Designing a nanobody against a bacterial PTS EIIA domain

A binder at this site had to suit two kinds of surface at once: the largely hydrophobic side of a helix, and neighboring loops rich in acidic and polar groups. Covering nonpolar side chains releases water favorably, but covering a polar group is costly unless it receives a new partner. The target was a bacterial PTS EIIA type-2 domain-containing protein, and the binder was a nanobody of 114 residues. Every structure and every effect on binding described here was predicted by computation, not measured.

Target sequence: MNARLSTLLAPELVTLYLRATTHEAALREAAEPLRTHPDVGGFEPFFEQVIERERLDSTYLGNSVALPHARTAHVKRVVLAVGRSAEGLHFENCEEPVHLLFVLGTPPSSPGDYLRVVSTLCKILASAENRAALLMAASAEAFIAAIAKAEEMLFPAGKN

Starting nanobody: DVQLQESGGGLVQAGGSLRLSCAASGSDLSTNPVGWWRQAPGKEREFVARIFMGIFSVLADSVKGRFTISIDSAENTLALQMNRLKPEDTAVYYCFAVDDEKYWGQGTQVTVSS

Predicted starting complex, target first:
């Protein structure tokens, strides 16, 4: 893997203080920075597909984390945006609040890149220490640095 | 084409255990969300458990602490270990997988007698 997760993010793609309190509004707020992303050709149809995917089966992963996503021709390359909610969001059929939203768009032409990105992200998010660092990050830059550090720990020889 | 086949259902006394299995073809269970739903007579299907990437699992509140979900990547099978079963757990249990759409197995009956 030549691309690191931390290179998919920039500070403008990380929303540390989501203000929306409903599920769909929070998803839109977290995804909104992708509207002007150069690899997103059509934001509204992309977002509609994220919502359709969420309605098919919840992307709540447990441990306060969700991975709303779509495989869609409306993105040219893998894109990632992040929303964090201090108060927590209540997803359908879930009593525990969701604090981290990782909104992912992947082109259908790159299935290998999808699998690599999702696998890496899930491995990072499975660690309670990594989740705590992300929840406590004081800035978007610190959040991205925590992702980069966690990713380095998965591939310590720089392989990938 | 995705095909899911459940096994392991049966009759068990309250407090007992069962292990359900779901064999998959046409879908890699380690990369897609997979799980279990159940349907008691006269009721809607309800969520039981889901596992994503073999790493993240979510269980319904009614089964937390009693049920465990897992994937055997080598066999491409999904399992549900059900302990301390209650009569309220009586239902048809369905394996499901999500890819471009939802795919369902045919179901396996679990009956818990008091």
């Amino acid at each position: 893997m030549n691309a690191r997760l931390s290179t998919l993010l920039a500070p403008e793609l990380v929303t540390l203080y989501l203000r929306a309190t409903t599920h769909e509004a929070a998803l839109r707020e977290a995804a909104e920075p992708l509207r002007t992303h150069p690899d997103v050709g059509g934001f509204e149809p992309f977002f509609e597909q994220v919502i359709e995917r969420e309605r098919l089966d919840s992307t709540y992963l447990g441990n306060s984390v969700a991975l709303p996503h779509a495989r869609t021709a409306h993105v040219k390359r893998v894109v990632l945006a992040v929303g964090r909610s201090a108060e927590g969001l209540h997803f359908e059929n879930c009593e525990e609040p969701v604090h981290l939203l990782f909104v992912l768009g992947t082109p259908p032409s790159s299935p290998g890149d999808y699998l690599r990105v999702v696998s890496t992200l899930c491995k990072i998010l499975a660690s309670a220490e990594n989740r705590a660092a992300l929840l406590m990050a004081a800035s978007a830059e610190a959040f991205i640095a925590a992702i980069a550090k966690a990713e380095e720990m998965l591939f310590p020889a720089g392989k990938n | 084409d995705v095909q899911l086949q459940e096994s392991g259902g049966g009759l068990v006394q309250a407090g007992g255990s069962l292990r359900l299995s779901c064999a998959a073809s046409g879908s890699d269970l380690s990369t897609n969300p997979v799980g279990w739903w159940r349907q008691a007579p006269g009721k809607e299907r309800e969520f039981v458990a889901r596992i994503f990437m073999g790493i993240f699992s979510v269980l319904a509140d009614s089964v937390k602490g009693r049920f465990t979900i897992s994937i055997d990547s080598a066999e491409n099978t999904l399992a549900l270990q059900m302990n301390r079963l209650k009569p309220e757990d009586t239902a048809v249990y369905y394996c499901f997988a999500v890819d471009d759409e939802k795919y369902w197995g045919q179901g396996t009956q679990v009956t818990v007698s008091s």

Residues are numbered sequentially along each chain, not by an antibody scheme. Initially, the nanobody's CDR2 lay across the target's helix around V118 and C122 and the loop from D57 to L61, while CDR3 met target L56 and D57. Each variant was made from, and compared with, the best design so far, called the working design.

1. The CDR2 replacement F56D ranked far worse. The phenylalanine had rested against target L61, C122, L125 and A126, and with aspartate the model found no reliable placement for the nanobody. A carboxylate is costly to strip of water, and this nonpolar patch probably offered it nothing in return.

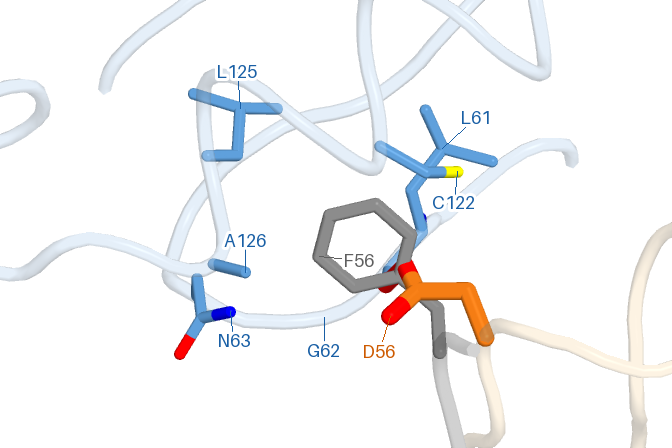
F56D near target L61, C122, L125 and A126, with the old side chain gray, the new one orange and target residues blue. Throughout, dashed lines are the polar contacts of just the one model drawn; the text follows the consensus of the predictions, so the two can differ.

2. With F52I and V58L together in CDR2, the nanobody was far less likely to bind, by the model. F52 had spanned target L61, L67, V118 and C122, and V58 had leaned on target Y60. No dependable complex emerged. Isoleucine may have been unable to fill the space of the broad ring, although this variant could not separate the two replacements.

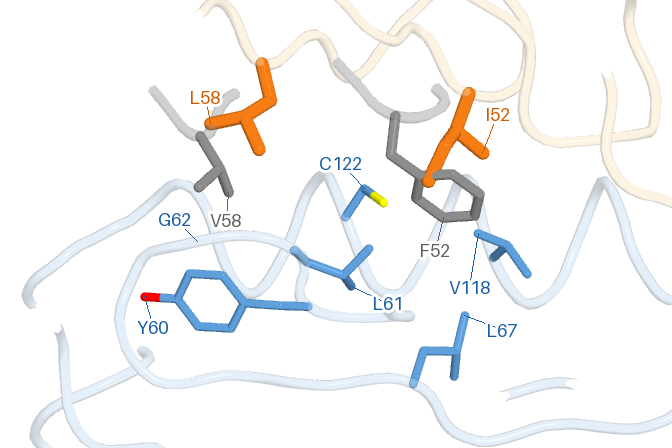
F52I and V58L among target Y60, L61, L67, V118 and C122.

3. Combining R50Y and I55V, also in CDR2, gave a far worse ranking. R50 had formed a salt bridge with target D57, lain against S58 and hydrogen bonded to the backbone of Y60, whereas I55 had only grazed the helix. The variant's placement was uncertain. Loss of the arginine was the likelier cause, but neither replacement was made alone.

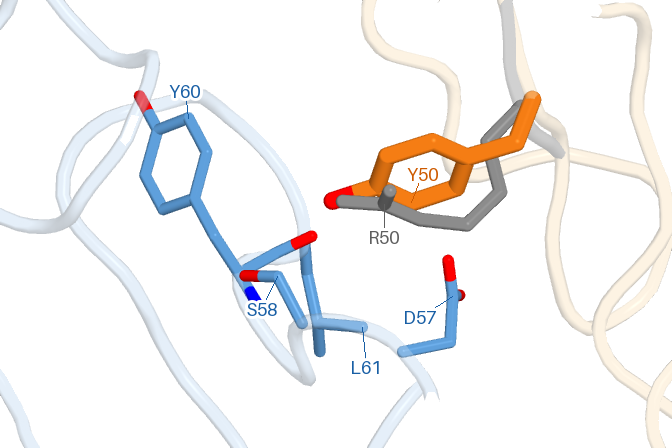
R50Y laid onto the earlier design's pose, beside target D57, S58, Y60 and L61.

4. N32S in CDR1 and V58Y in CDR2 left the ranking about the same. The serine gave up the asparagine's faint contact with target R71. The tyrosine stayed against target Y60, reached G62 and hydrogen bonded to the backbone of E95, while nanobody M53 gained contact with target L115. The added contacts brought no net benefit, and neither replacement was kept.

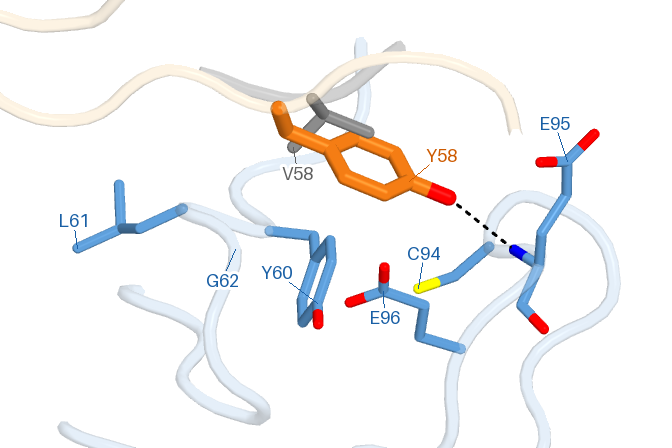
V58Y near target Y60, G62 and E95.

5. V58L on its own ranked worse. Leucine still met target Y60, but nanobody R50 lost its packing against target S58, and K102 its packing against target L56. Since tyrosine had been accommodated, size alone was an unlikely cause; leucine's shape may have shifted the fit. The complex nevertheless retained a pose, suggesting that F52I had contributed to the larger loss in variant 2.

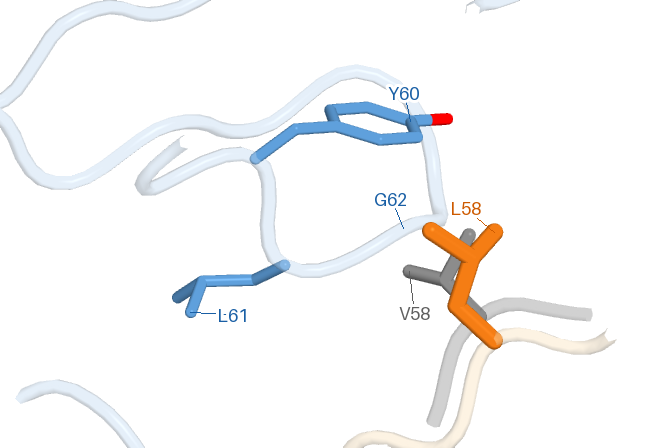
V58L beside target Y60, L61 and G62.

6. F56M made the nanobody more likely to bind, by the model. Methionine preserved the contacts with target L61, C122 and L125, though it lay less closely against A126. The contacts did not themselves explain the gain, but a flexible nonpolar chain may have fitted the patch more comfortably than a rigid ring. This variant became the working design.

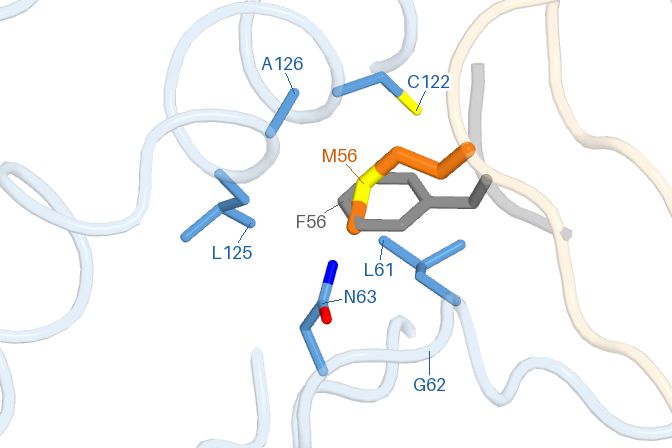
F56M near target L61, C122, L125 and A126.

7. The ranking worsened with M53H in CDR2. In the working design, M53 stretched along target L115, V118, S119 and C122; histidine retained only V118 and S119. A shorter, more polar side chain apparently covered this helix less well, and methionine stayed.

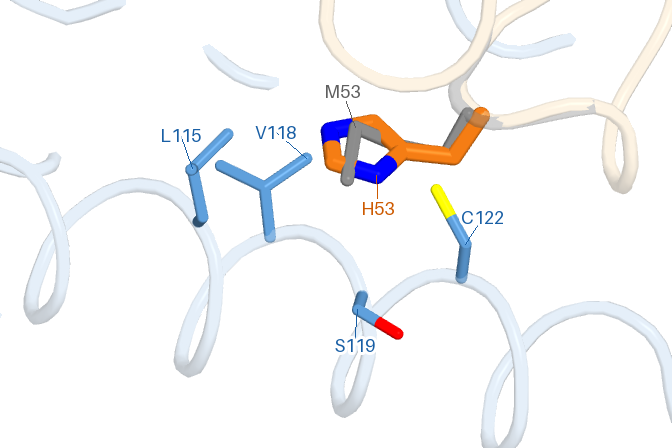
M53H beside target L115, V118, S119 and C122.

8. The CDR3 variant K102Y ranked far worse. Both residues lay against target L56 and D57, but the lysine's salt bridge to D57 became a hydrogen bond from a neutral side chain. Nanobody V58 also lost contact with target L61. With the local packing preserved, the result suggested that positive charge mattered beside this aspartate.

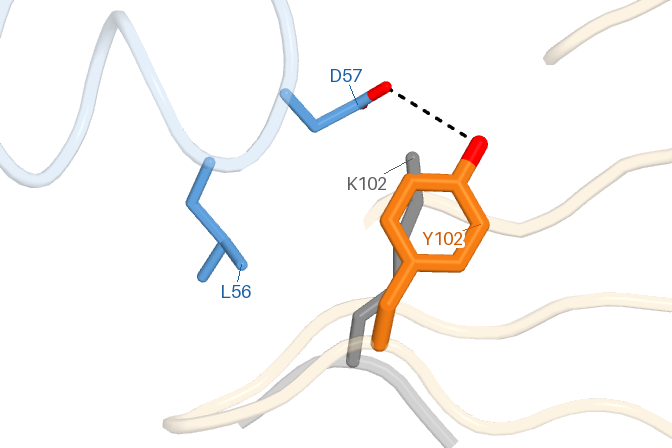
K102Y beside target L56 and D57.

9. S57T in CDR2 and F96Y in CDR3 together ranked better. Threonine, like serine, only brushed target L61 and G62, and tyrosine lay against target D57 as phenylalanine had. A hydroxyl near that carboxylate could have helped, but the contacts showed no clear change, and neither replacement could be credited separately. Both entered the working design.

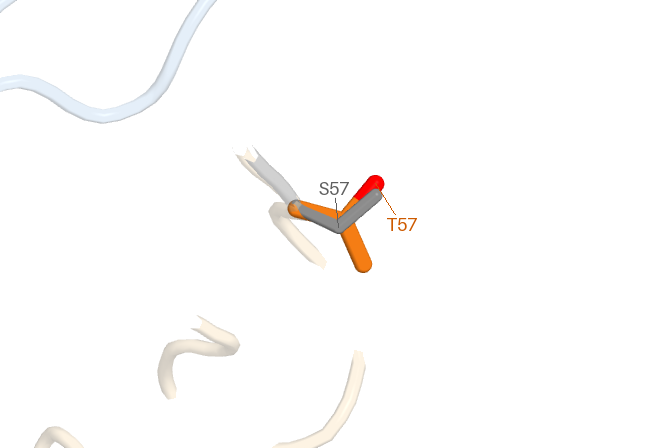
S57T, with no target residue close enough to be drawn.

10. R50D left the nanobody far less likely to bind, by the model. The arginine's links to target D57, S58 and the Y60 backbone gave way to a complex that could not be placed with confidence. Aspartate removed a hydrogen bond donor and presumably brought a repelling charge toward target D57.

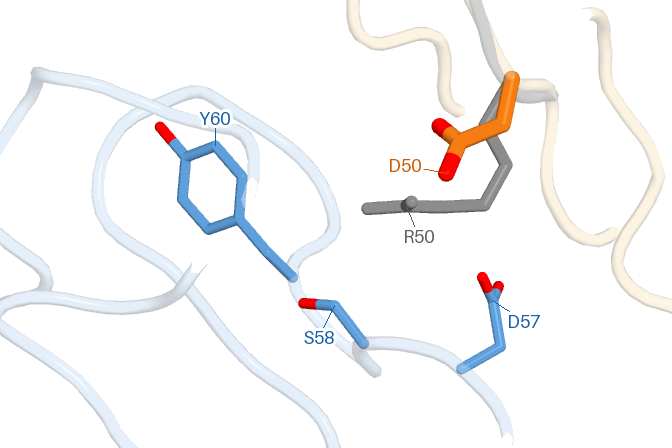
R50D laid onto the earlier design's pose, beside target D57, S58 and Y60.

11. In CDR1, P33F improved the ranking. Proline had scarcely reached target R53, whereas phenylalanine settled against target T59, L61 and H69. The ring appeared to fill previously unused space, which evidently outweighed the loss of nanobody I55's packing against target C122 and K123. F33 was carried into the working design.

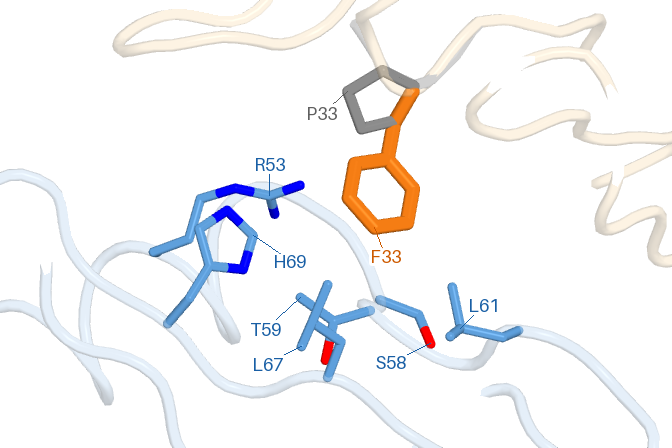
P33F near target R53, T59, L61 and H69.

12. The variant R50V ranked far worse. Valine could supply neither the salt bridge to target D57 nor the hydrogen bond to the Y60 backbone, and again there was no trustworthy pose. Because valine is neutral, repulsion could not account for every loss at this position. The common factor was removal of arginine's long, positively charged side chain.

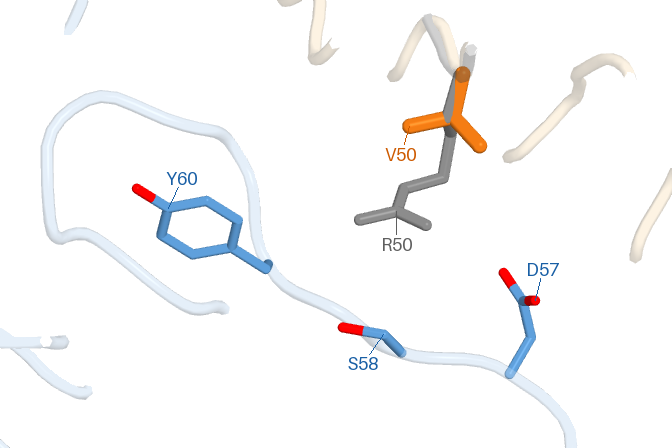
R50V laid onto the earlier design's pose, beside target D57, S58 and Y60.

13. By the model, F33N was less likely to bind. Asparagine made a hydrogen bond to target D57 but abandoned the ring's contacts with T59, L61 and H69. Nanobody M53 and I55 gained packing along the target's helix, yet these gains seemingly did not repay the loss of the phenyl ring.

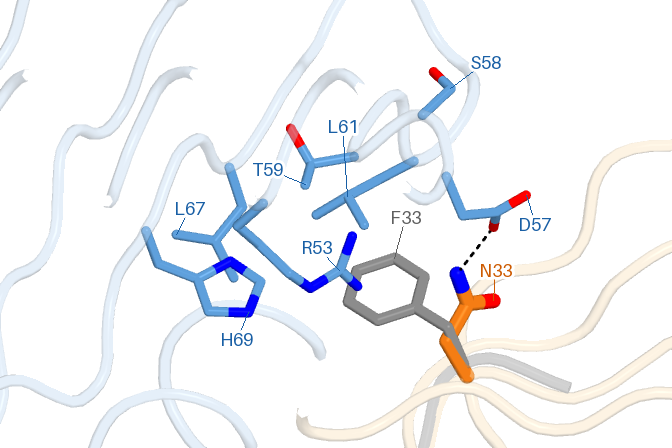
F33N near target D57, T59, L61 and H69.

14. M53Q in CDR2, paired with D99T in CDR3, produced no appreciable change in rank. Glutamine kept target V118 and C122 but lost S119, and position 99 remained at the margin, near target R53. Unlike histidine, glutamine resembles methionine in reach and flexibility, which may have preserved the fit, although the two replacements could have offset each other. Neither was adopted.

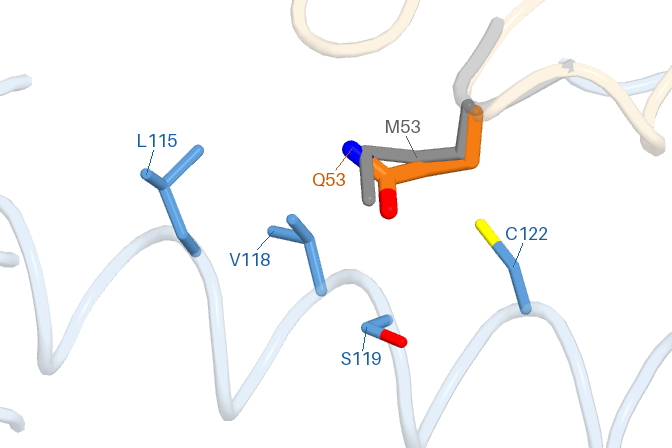
M53Q beside target V118, S119 and C122.

15. A far worse ranking followed from F33H with I55L. Histidine stayed against target T59 and hydrogen bonded to R53, but no longer covered L61 or H69. Leucine at nanobody position 55 came to rest on target C122. Lost packing at position 33 was a plausible cause, as with asparagine, though the leucine's share remained unknown.

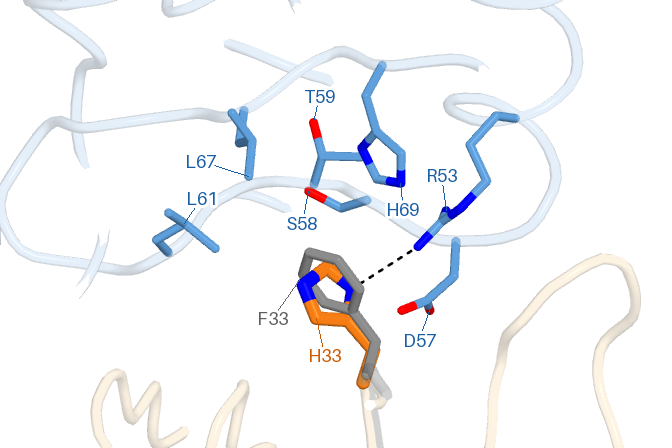
F33H near target R53, T59, L61 and H69.

16. V98P in CDR3 ranked worse. Valine had touched target L56 and D57; proline met R53 and D57 instead. Nanobody D99 gained polar bonds to target R53 and H69, and R50 one to the S58 backbone. However, nanobody M56 drew away from target L125 and A126, and K102 lost packing against D57. Proline's constrained backbone may have reshaped the loop and tilted the nanobody.

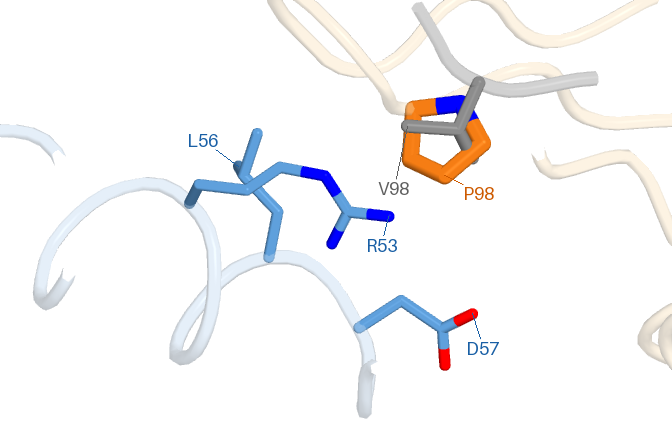
V98P beside target R53, L56 and D57.

17. With T57Y in CDR2, the ranking was essentially unchanged. The large ring, like threonine, merely skimmed target L61 and G62, although nanobody I55 regained contact with target C122. This position probably faced mostly solvent, and threonine was retained.

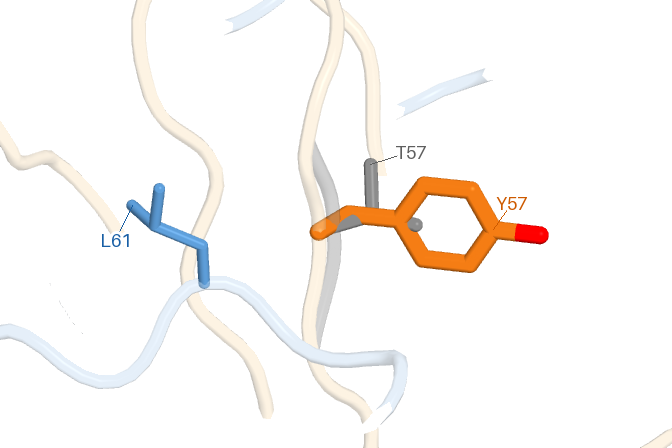
T57Y near target L61.

18. F33Y made binding less likely, by the model. Tyrosine kept target T59 and L61 and added a hydrogen bond to the T59 backbone, but lost H69. Accommodating the hydroxyl may have displaced the ring. As with asparagine and histidine, a new hydrogen bond accompanied less complete packing, and phenylalanine stayed.

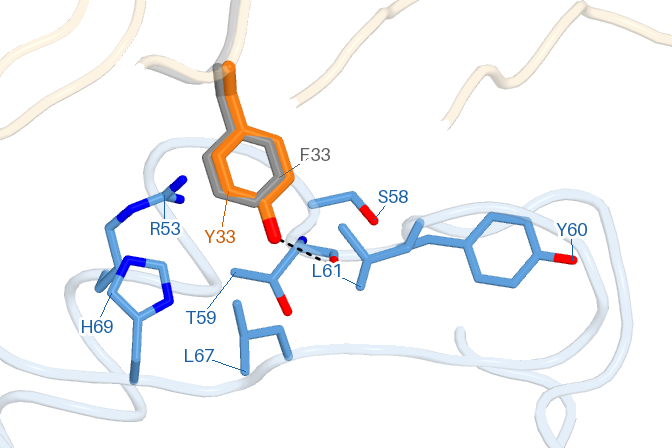
F33Y near target T59, L61 and H69.

The best design overall was variant 11, carrying P33F, F56M, S57T and F96Y. It ranked far better than the starting nanobody, and its interface was predicted with confidence. In that model, nanobody Y96 also hydrogen bonded to target D57.

Final nanobody: DVQLQESGGGLVQAGGSLRLSCAASGSDLSTNFVGWWRQAPGKEREFVARIFMGIMTVLADSVKGRFTISIDSAENTLALQMNRLKPEDTAVYYCYAVDDEKYWGQGTQVTVSS

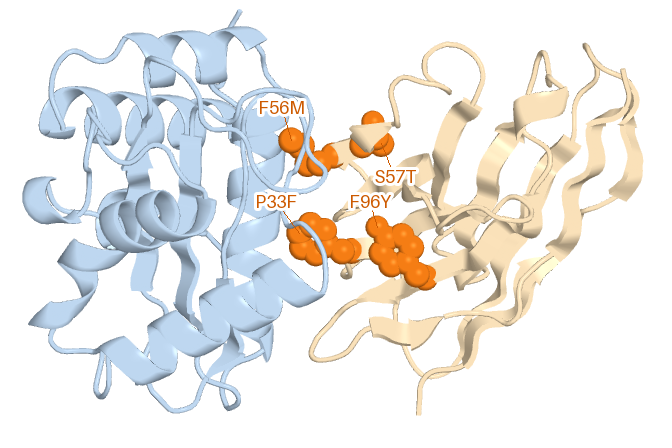
The final complex, with the target pale blue, the nanobody pale orange and the side chains that differ from the start as orange spheres.

The predictions favored a binder that surrounded target D57 with positive charge. Arginine at nanobody position 50 and lysine at 102 provided it, with Y96 and V98 packed alongside. They also favored nonpolar cover over target L61 and the adjacent helix: phenylalanine at 52, methionine at 56 and a long, flexible side chain such as methionine at 53. At position 33 they preferred a plain phenyl ring against target T59, L61 and H69, and at 58 valine over leucine. Nanobody T31 against target L115 and a salt bridge from K64 to target E96 completed the modelled interface, though neither was varied, while position 57 appeared permissive.

The changes to avoid, by the model, were removing either positive charge beside target D57, placing a carboxylate at nanobody position 56, putting histidine at 53 or proline at 98, and trading the packing of F33 for a hydrogen bond.